User: The target is a DUF1905 domain-containing protein from Cytophagaceae: MITFETRIHTVPGPMQVVEIPADVAEAWLPVNGKRCLYKLFDGELYHGGFIHNGLGGYQLIIGKKARDAAGVSAGSAVTITLSPDTSRYGCDMPDELAEVLATDPKANDVFHALTPGRQRSLIYLVTAVKSTDKRIDRSLKIAEALHLGLTDPRKILPSNP

The starting nanobody, numbered sequentially along its chain, is: QVKLQQSGGGLVQPGGSLRLSCAASESVSDDNYRGWYRQAPGNQRELVATISTDGITDYADSVKGRFTISRDNAKNTVYLQMNNLEPGDTAVYYCNLLIIIDGEPPFTYWGQGTQVTVSS

Predicted starting complex, target first:
């Protein structure tokens, strides 16, 4: 576990991020890779990942759930604690997609042969909607696409948001 | 805000070739997808080619074997090599960046568009 103090700032997207101190990144990455659990202050743990900042360093995206729970935004000073993420996907797998894959061995095999980042991209298509019916529909479309070897979100959901 | 700057395009005879380029001002996520769309007059914009961060490509059936998408991650630039061009390839070509982030709506960015005209 590593704790550091920092400040949230906005980058294009727009996204709210913190810079990862160079010494923290040098200690963290060889052991844990780019995925982590993070918390703000003594709050709840959230899934996260290091991204390049374009200047030879790394940033961590601070998600809306974490920001809302802690009452922070761009400009806020925060304390960040990093923990190893041992979860299978580096994010929460929705029940609807899990069930579709569990009942479709071919789609399941293709899904689990994808890189972790592509797995997360498909998971996020499902979690981007909230209703069970919409999540089931997206999960079935993902499974159909996997049968065809299609993993690009724009091919799976072409009438995108 | 991410900006996509396109270059290339122009007028070419049937059977000719063109290379399009699209530079992004920065990369913000490992979970991003780059691509090319095109729109001919009176038609809907259609997906032509896609490439993931790790280099996995996909193509519309109408361009398979003739077009090749590639990327240079160090320059945040994608390319579309278009060979054996046909009059039906005449369109405005747009590069595209799709960013998918947990807990956020997907972000879609477009280049300014580049005219490709294949004379008949």
């Amino acid at each position: 576990m590593i704790t550091f103090e920092t400040r949230i700032h906005t980058v294009p997207g727009p996204m709210q991020v913190v810079e990862i101190p160079a010494d923290v990144a040098e200690a963290w990455l060889p052991v844990n890779g780019k995925r982590c659990l993070y918390k703000l202050f003594d709050g709840e743990l959230y899934h996260g990942g290091f991204i390049h900042n374009g200047l030879g360093g790394y940033q961590l995206i601070i998600g809306k759930k974490a920001r809302d729970a802690a009452g922070v935004s761009a400009g806020s000073a925060v304390t960040i604690t990093l923990s190893p993420d041992t979860s299978r996907y580096g994010c929460d797998m929705p029940d609807e997609l899990a069930e579709v894959l569990a009942t479709d061995p071919k789609a399941n095999d293709v899904f689990h042969a994808l890189t972790p980042g592509r797995q997360r991209s498909l998971i996020y298509l499902v979690t981007a909607v909230k209703s069970t019916d919409k999540r089931i529909d997206r999960s079935l479309k993902i499974a159909e696409a996997l049968h065809l070897g299609l993993t690009d979100p724009r091919k799976i959901l072409p009438s995108n948001p | 805000q991410v900006k996509l700057q396109q270059s290339g395009g122009g007028l070419v005879q049937p059977g000719g070739s063109l290379r399009l380029s699209c530079a992004a001002s920065e990369s913000v996520s490992d979970d991003n997808y780059r691509g090319w769309y095109r729109q001919a007059p009176g038609n809907q914009r259609e997906l032509v080619a896609t490439i993931s961060t790790d280099g996995i490509t996909d193509y519309a059936d109408s361009v398979k074997g003739r077009f090749t998408i590639s990327r240079d991650n160090a320059k945040n630039t994608v390319y579309l090599q278009m060979n054996n061009l046909e009059p039906g390839d005449t369109a405005v070509y747009y590069c595209n960046l799709l960013i998918i982030i947990d807990g956020e709506p997907p972000f879609t960015y477009w280049g300014q568009g580049t005219q490709v005209t294949v004379s008949s």

All structures and outcomes here come from computation, not experiment.

What do serine 29 to isoleucine and aspartate 54 to phenylalanine do to the nanobody? Ser29 in CDR1 grazes target Ile51, and Asp54 in CDR2 grazes target Thr115.

Expert: The variant scores below its parent, the best design so far, and is dropped. No reliable pose emerges. Either larger, hydrophobic side chain may fit poorly.

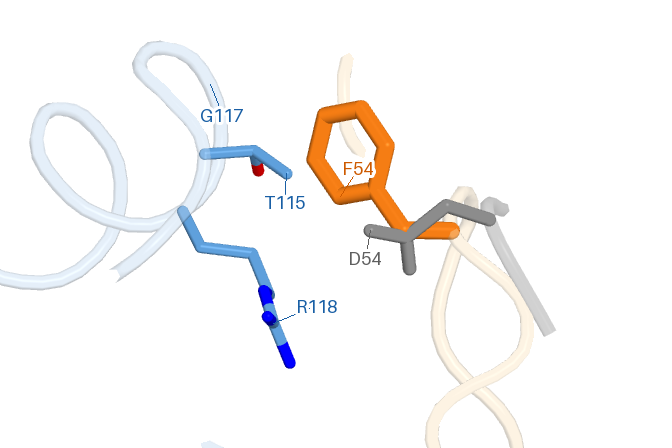
Aspartate 54 to phenylalanine on the parent's pose near target Thr115 and Arg118, with old side chain gray, new orange and target blue. The close-ups each come from a single predicted structure, whose polar contacts are dashed; the text counts only contacts that most of the models share.

User: What about aspartate 58 to tyrosine in CDR2 and glutamate 104 to isoleucine in CDR3? They form salt bridges with target Lys155 and Arg67, respectively.

Expert: Predicted affinity falls, and the parent stays. The binding mode is uncertain, but removing two acids that pair with basic residues is a plausible cause.

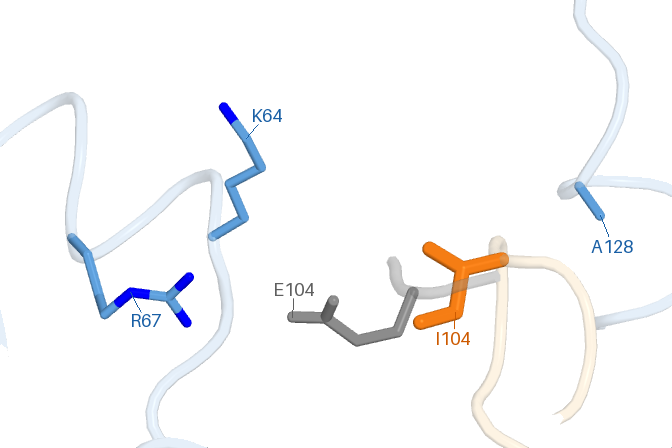
Glutamate 104 to isoleucine on the parent's pose, near target Lys64 and Arg67.

User: And aspartate 30 to lysine with phenylalanine 107 to leucine? Asp30 pairs with target Lys34, and Phe107 in CDR3 rests against target Gly13.

Expert: This is computed to be unfavorable and is discarded. The pose is unresolved, though Lys30 might repel target Lys34, and leucine offers less packing surface.

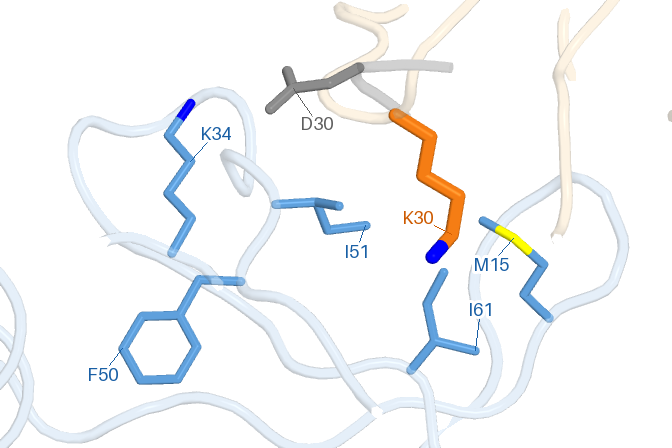
Aspartate 30 to lysine on the parent's pose, near target Lys34 and Ile51.

User: How about leucine 98 to tryptophan and aspartate 102 to valine, both in CDR3? They lie against target Arg154 and Tyr124, respectively.

Expert: The pair scores below the parent, which is kept. With no dependable pose, crowding by tryptophan and the lost charge are only possible explanations.

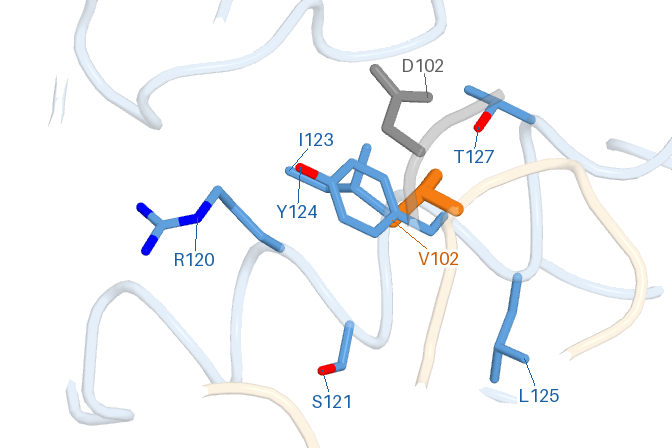
Aspartate 102 to valine on the parent's pose, near target Tyr124 and Thr127.

User: What happens with aspartate 31 to leucine in CDR1 and glycine 103 to glutamine in CDR3? Asp31 brushes target Gly117, Arg120 and Tyr124, while Gly103 has no consistent partner.

Expert: Predicted affinity rises sharply, making this the parent. Leu31 packs against target Ile51 and Ile61, and Gln103 against target Lys65. The binder's Asp30 also reaches target Ile51, and its Tyr33 gains a backbone hydrogen bond to target Arg154. Added packing probably helps, though neither edit can be credited alone.

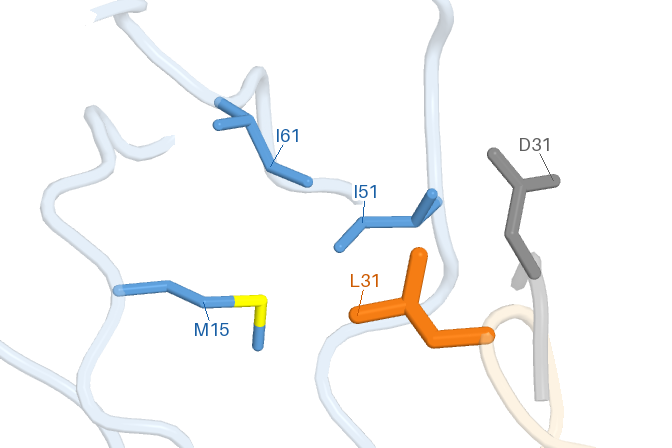
Aspartate 31 to leucine near target Ile51 and Ile61, with the old binder overlaid on the new pose.

User: What of tyrosine 33 to phenylalanine and isoleucine 100 to threonine? Tyr33 in CDR1 contacts target Arg118 and Pro153 and hydrogen-bonds to Ser121 and Arg154. Ile100 in CDR3 sits against target Tyr124, Leu125 and Pro153.

Expert: The variant scores far below the parent and is dropped. It cannot be placed reliably. Phenylalanine lacks the hydroxyl for bonding to target Ser121, and the smaller, polar threonine may suit its hydrophobic patch poorly.

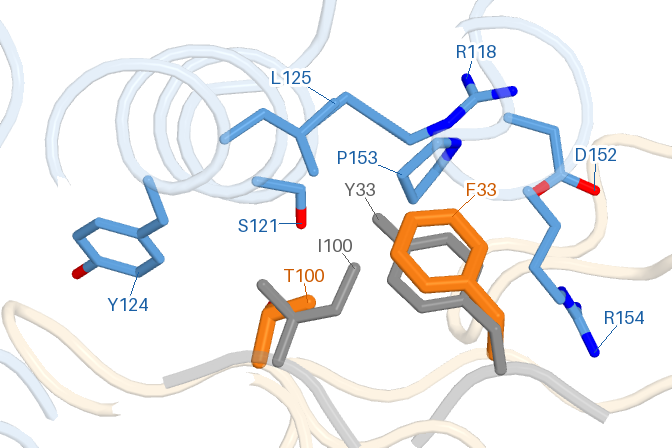
Tyrosine 33 to phenylalanine and isoleucine 100 to threonine, near target Ser121, Tyr124 and Pro153.

User: Consider leucine 31 to glutamate, isoleucine 100 to leucine and glutamine 103 to glycine. On the target, Leu31 touches Ile51 and Ile61, Ile100 touches Tyr124, Leu125 and Pro153, and Gln103 touches Lys65.

Expert: These are computed to be favorable and become the new parent. Glu31 forms salt bridges with target Arg35 and Arg120 and leans on Tyr124. Leu100 keeps its patch and adds target Ser121, while Gly103's backbone hydrogen-bonds to target Thr127. These gains apparently outweigh lost contacts, including the binder's Asp30 with target Ile51 and His52.

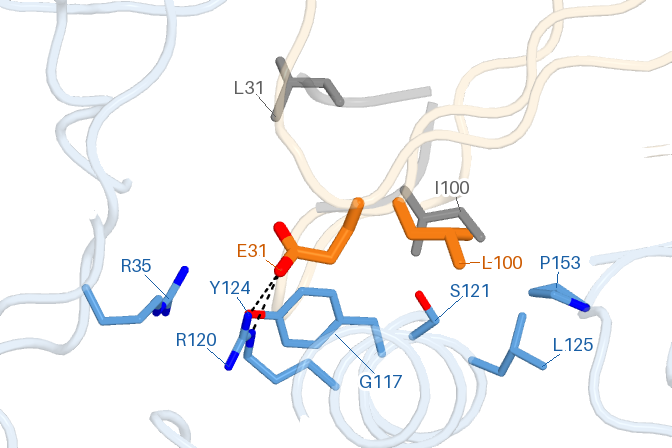
Isoleucine 100 to leucine and leucine 31 to glutamate, near target Arg35, Arg120 and Tyr124.

User: What does arginine 34 to methionine do alone? This CDR1 residue only skims target Arg154.

Expert: Predicted affinity falls steeply, so the parent stands. Met34 finds no lasting partner, the pose shifts, and the binder's Glu31 loses its salt bridge to target Arg35. The old side chain's faint contact does not explain such a drop.

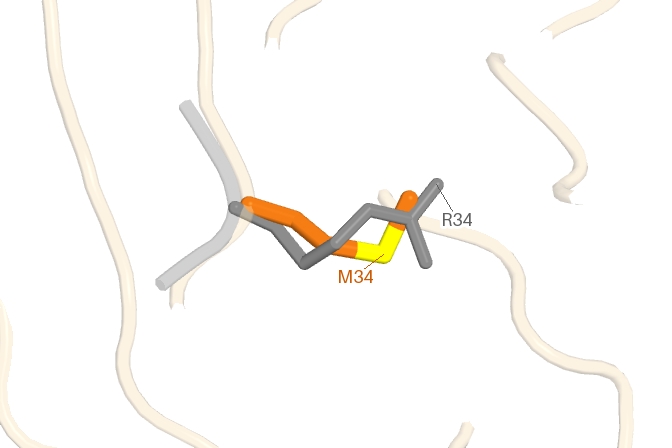
Arginine 34 to methionine, with the old binder overlaid on the new pose.

User: And tyrosine 33 to glutamine with asparagine 96 to glutamate? Tyr33 contacts target Arg118, Ser121, Asp152, Pro153 and Arg154. Asn96 in CDR3 hydrogen-bonds to that same Arg154.

Expert: The variant scores about level with the parent and is not adopted. Gln33 hydrogen-bonds to target Asp152, and Glu96 forms a salt bridge with target Arg154. New polar contacts may offset the lost aromatic packing.

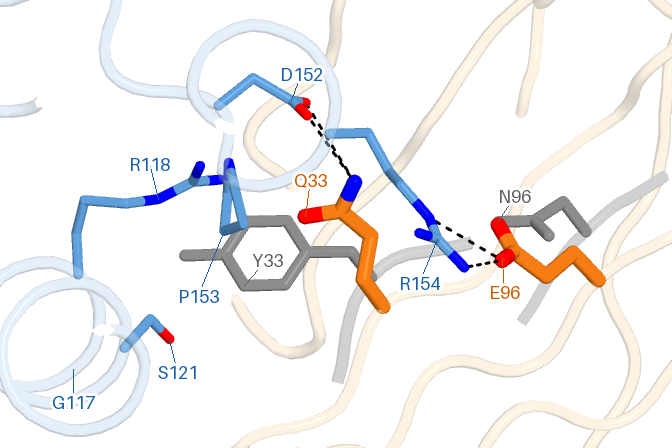
Tyrosine 33 to glutamine and asparagine 96 to glutamate, near target Asp152 and Arg154.

User: How do glutamate 26 to proline and aspartate 102 to serine fare? Glu26 in CDR1 rests on target Pro12. Asp102 lies against target Tyr124 and hydrogen-bonds to Thr127.

Expert: They are computed to be unfavorable and are set aside. Pro26 merely brushes target Asn53 and Gly54. Ser102 keeps target Tyr124 but loses the Thr127 bond. Either loss could contribute.

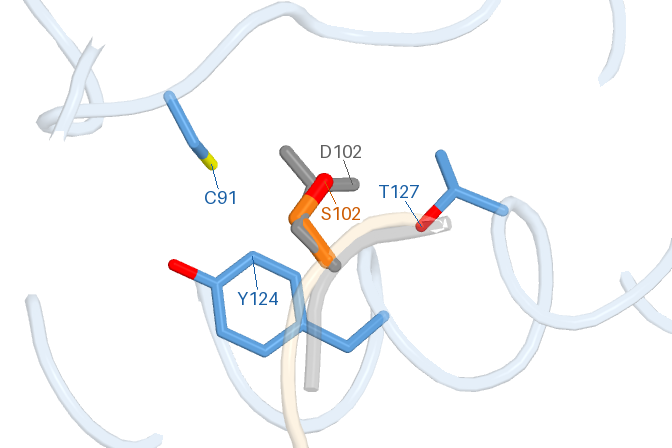
Aspartate 102 to serine, near target Tyr124 and Thr127.

User: What about glutamate 31 to aspartate, arginine 34 to methionine and isoleucine 99 to valine? Glu31 engages target Arg35, Arg120 and Tyr124, Arg34 skims target Arg154, and Ile99 in CDR3 has no regular contact.

Expert: Predicted affinity is essentially unchanged, and the parent remains. Asp31 keeps both salt bridges and the packing, suggesting either acid can serve. Met34 and Val99 touch little or nothing. The contacts leave unclear why Met34 is tolerated here but not alone.

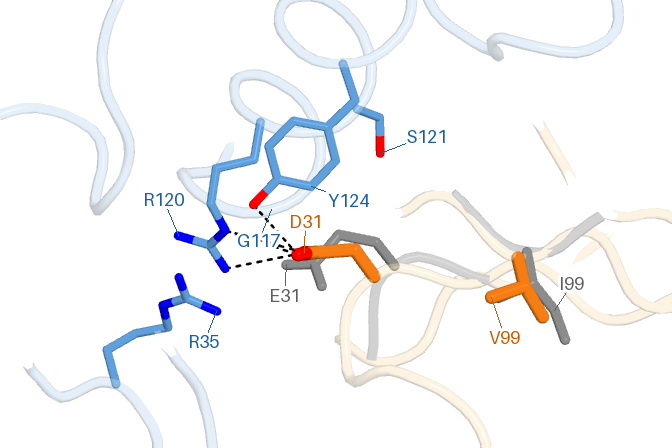
Glutamate 31 to aspartate and isoleucine 99 to valine, with target Arg35, Arg120 and Tyr124.

User: What does isoleucine 56 to tryptophan do? This CDR2 residue sits against target Arg118.

Expert: It scores above the parent and replaces it. Trp56 packs against both target Arg118 and Asp152, although the binder's Tyr33 lets go of them, and its Asp54 gains packing with target Thr115. The broad ring probably covers this surface better, and aromatic rings generally pair well with arginine.

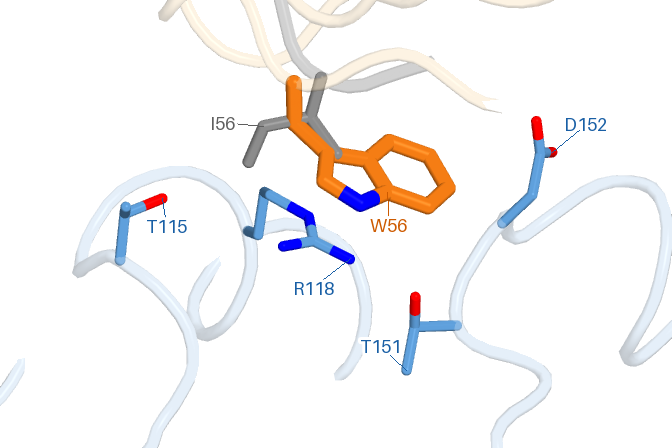
Isoleucine 56 to tryptophan, near target Arg118 and Asp152.

User: And leucine 100 to threonine with isoleucine 101 to methionine? Leu100 touches target Ser121, Tyr124 and Pro153, and its neighbor Ile101 touches target Met15.

Expert: This is computed to be strongly unfavorable, so the parent is retained. In a different pose, Thr100 meets target Met15 and Met101 meets target Tyr124. Both variants with Thr100 fare badly, suggesting a need for a larger hydrophobic residue, though neither isolates that edit.

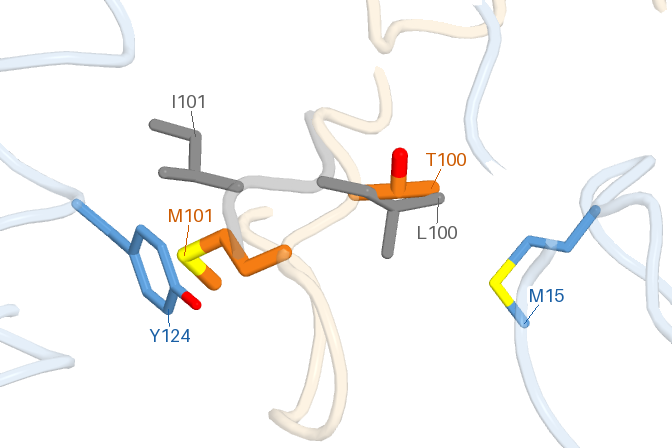
Leucine 100 to threonine and isoleucine 101 to methionine near target Met15 and Tyr124, with the old binder overlaid on the new pose.

User: How about arginine 34 to lysine and aspartate 54 to lysine? Arg34 grazes target Arg154, while Asp54 packs against and hydrogen-bonds to target Thr115.

Expert: Predicted affinity falls a long way, and both edits are dropped. No trustworthy pose results. Lys54 may forfeit the hydrogen bond and bring positive charge near target Arg118, but Lys34 could also matter.

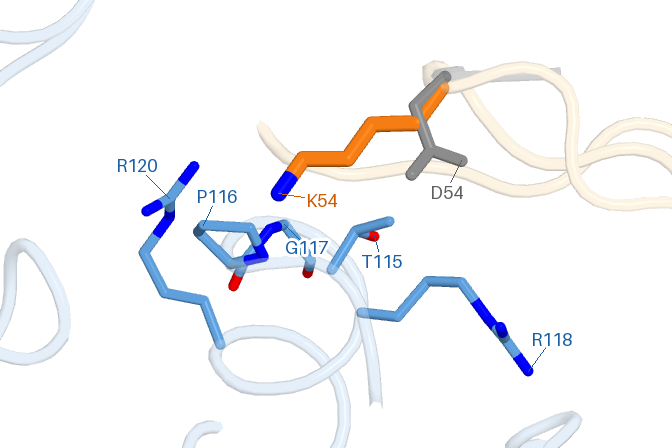
Aspartate 54 to lysine on the parent's pose, near target Thr115 and Arg118.

User: What happens with serine 27 to glutamine? This CDR1 residue lightly touches target Ile51, His52 and Gln59.

Expert: It scores far below the parent, which stays. The pose shifts, Gln27 brushes target Val129 and Lys130, and the binder's Glu31 loses its salt bridge to target Arg35. Perhaps the longer side chain does not fit the original site.

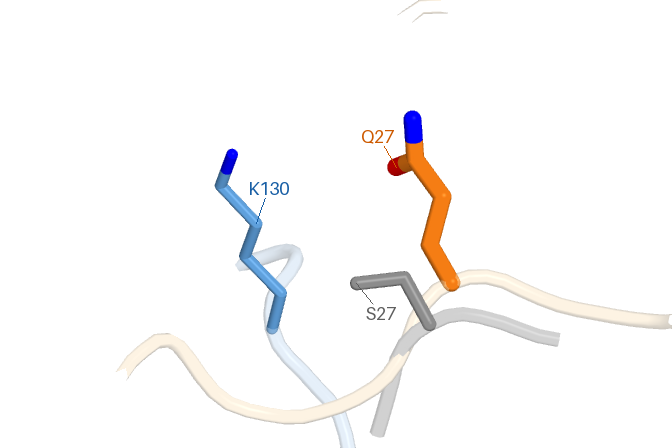
Serine 27 to glutamine near target Lys130, with the old binder overlaid on the new pose.

User: And aspartate 30 to glycine with aspartate 102 to glutamate? Asp30 skims target Lys34, Phe50 and Ile51. Asp102 rests on target Tyr124 and hydrogen-bonds to Thr127.

Expert: The pair is computed to be highly unfavorable and is discarded. The pose is uncertain. Glycine may loosen CDR1, or glutamate may overshoot target Thr127.

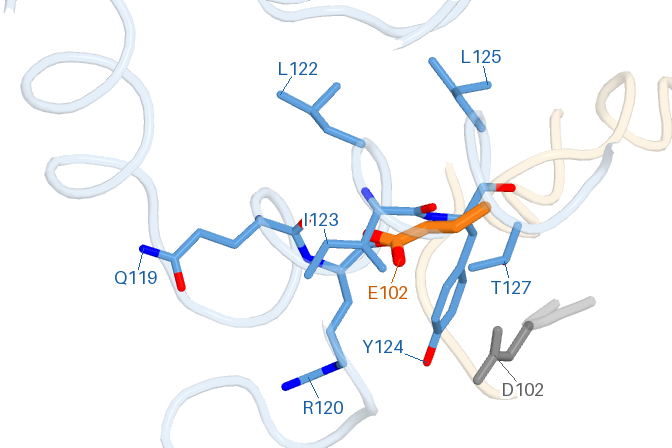
Aspartate 102 to glutamate on the parent's pose, near target Tyr124 and Thr127.

User: Which design is best overall, and what does this target want?

Expert: The best carries aspartate 31 to glutamate, isoleucine 56 to tryptophan and isoleucine 100 to leucine. It scores far above the start, with a confidently predicted interface: QVKLQQSGGGLVQPGGSLRLSCAASESVSDENYRGWYRQAPGNQRELVATISTDGWTDYADSVKGRFTISRDNAKNTVYLQMNNLEPGDTAVYYCNLLILIDGEPPFTYWGQGTQVTVSS

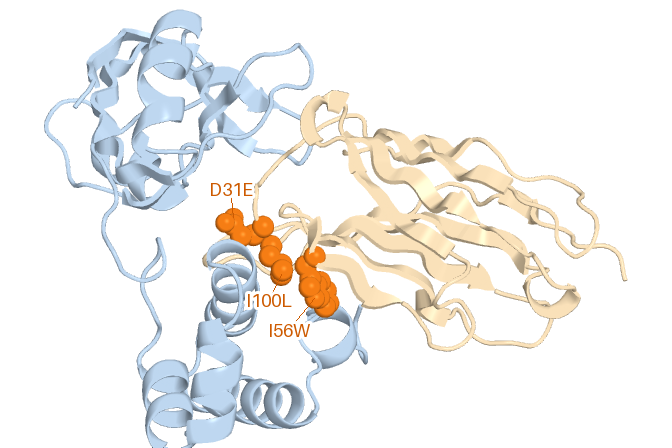
The final complex, target pale blue and binder pale orange, with side chains that differ from the start as orange spheres.

The predictions favor acids facing the target's basic residues: binder position 31 against Arg35 and Arg120, and 58 against Lys155. They favor tryptophan at 56 over target Arg118 and Asp152, and hydrophobic residues at 98, 100 and 101 against target Pro153, Tyr124 and Met15. The binder's Tyr33, Asp54, Asn96 and Asp102 supply hydrogen bonds to target Ser121, Thr115, Arg154 and Thr127, respectively, though Gln33 with Glu96 scores comparably.

On the binder, the predictions argue against glutamine at 27 and methionine at 34 as lone edits, despite how little those positions touch. Less certainly, since these edits never appear alone, they favor avoiding threonine at 100 and keeping the aspartates at 30, 54, 58 and 102.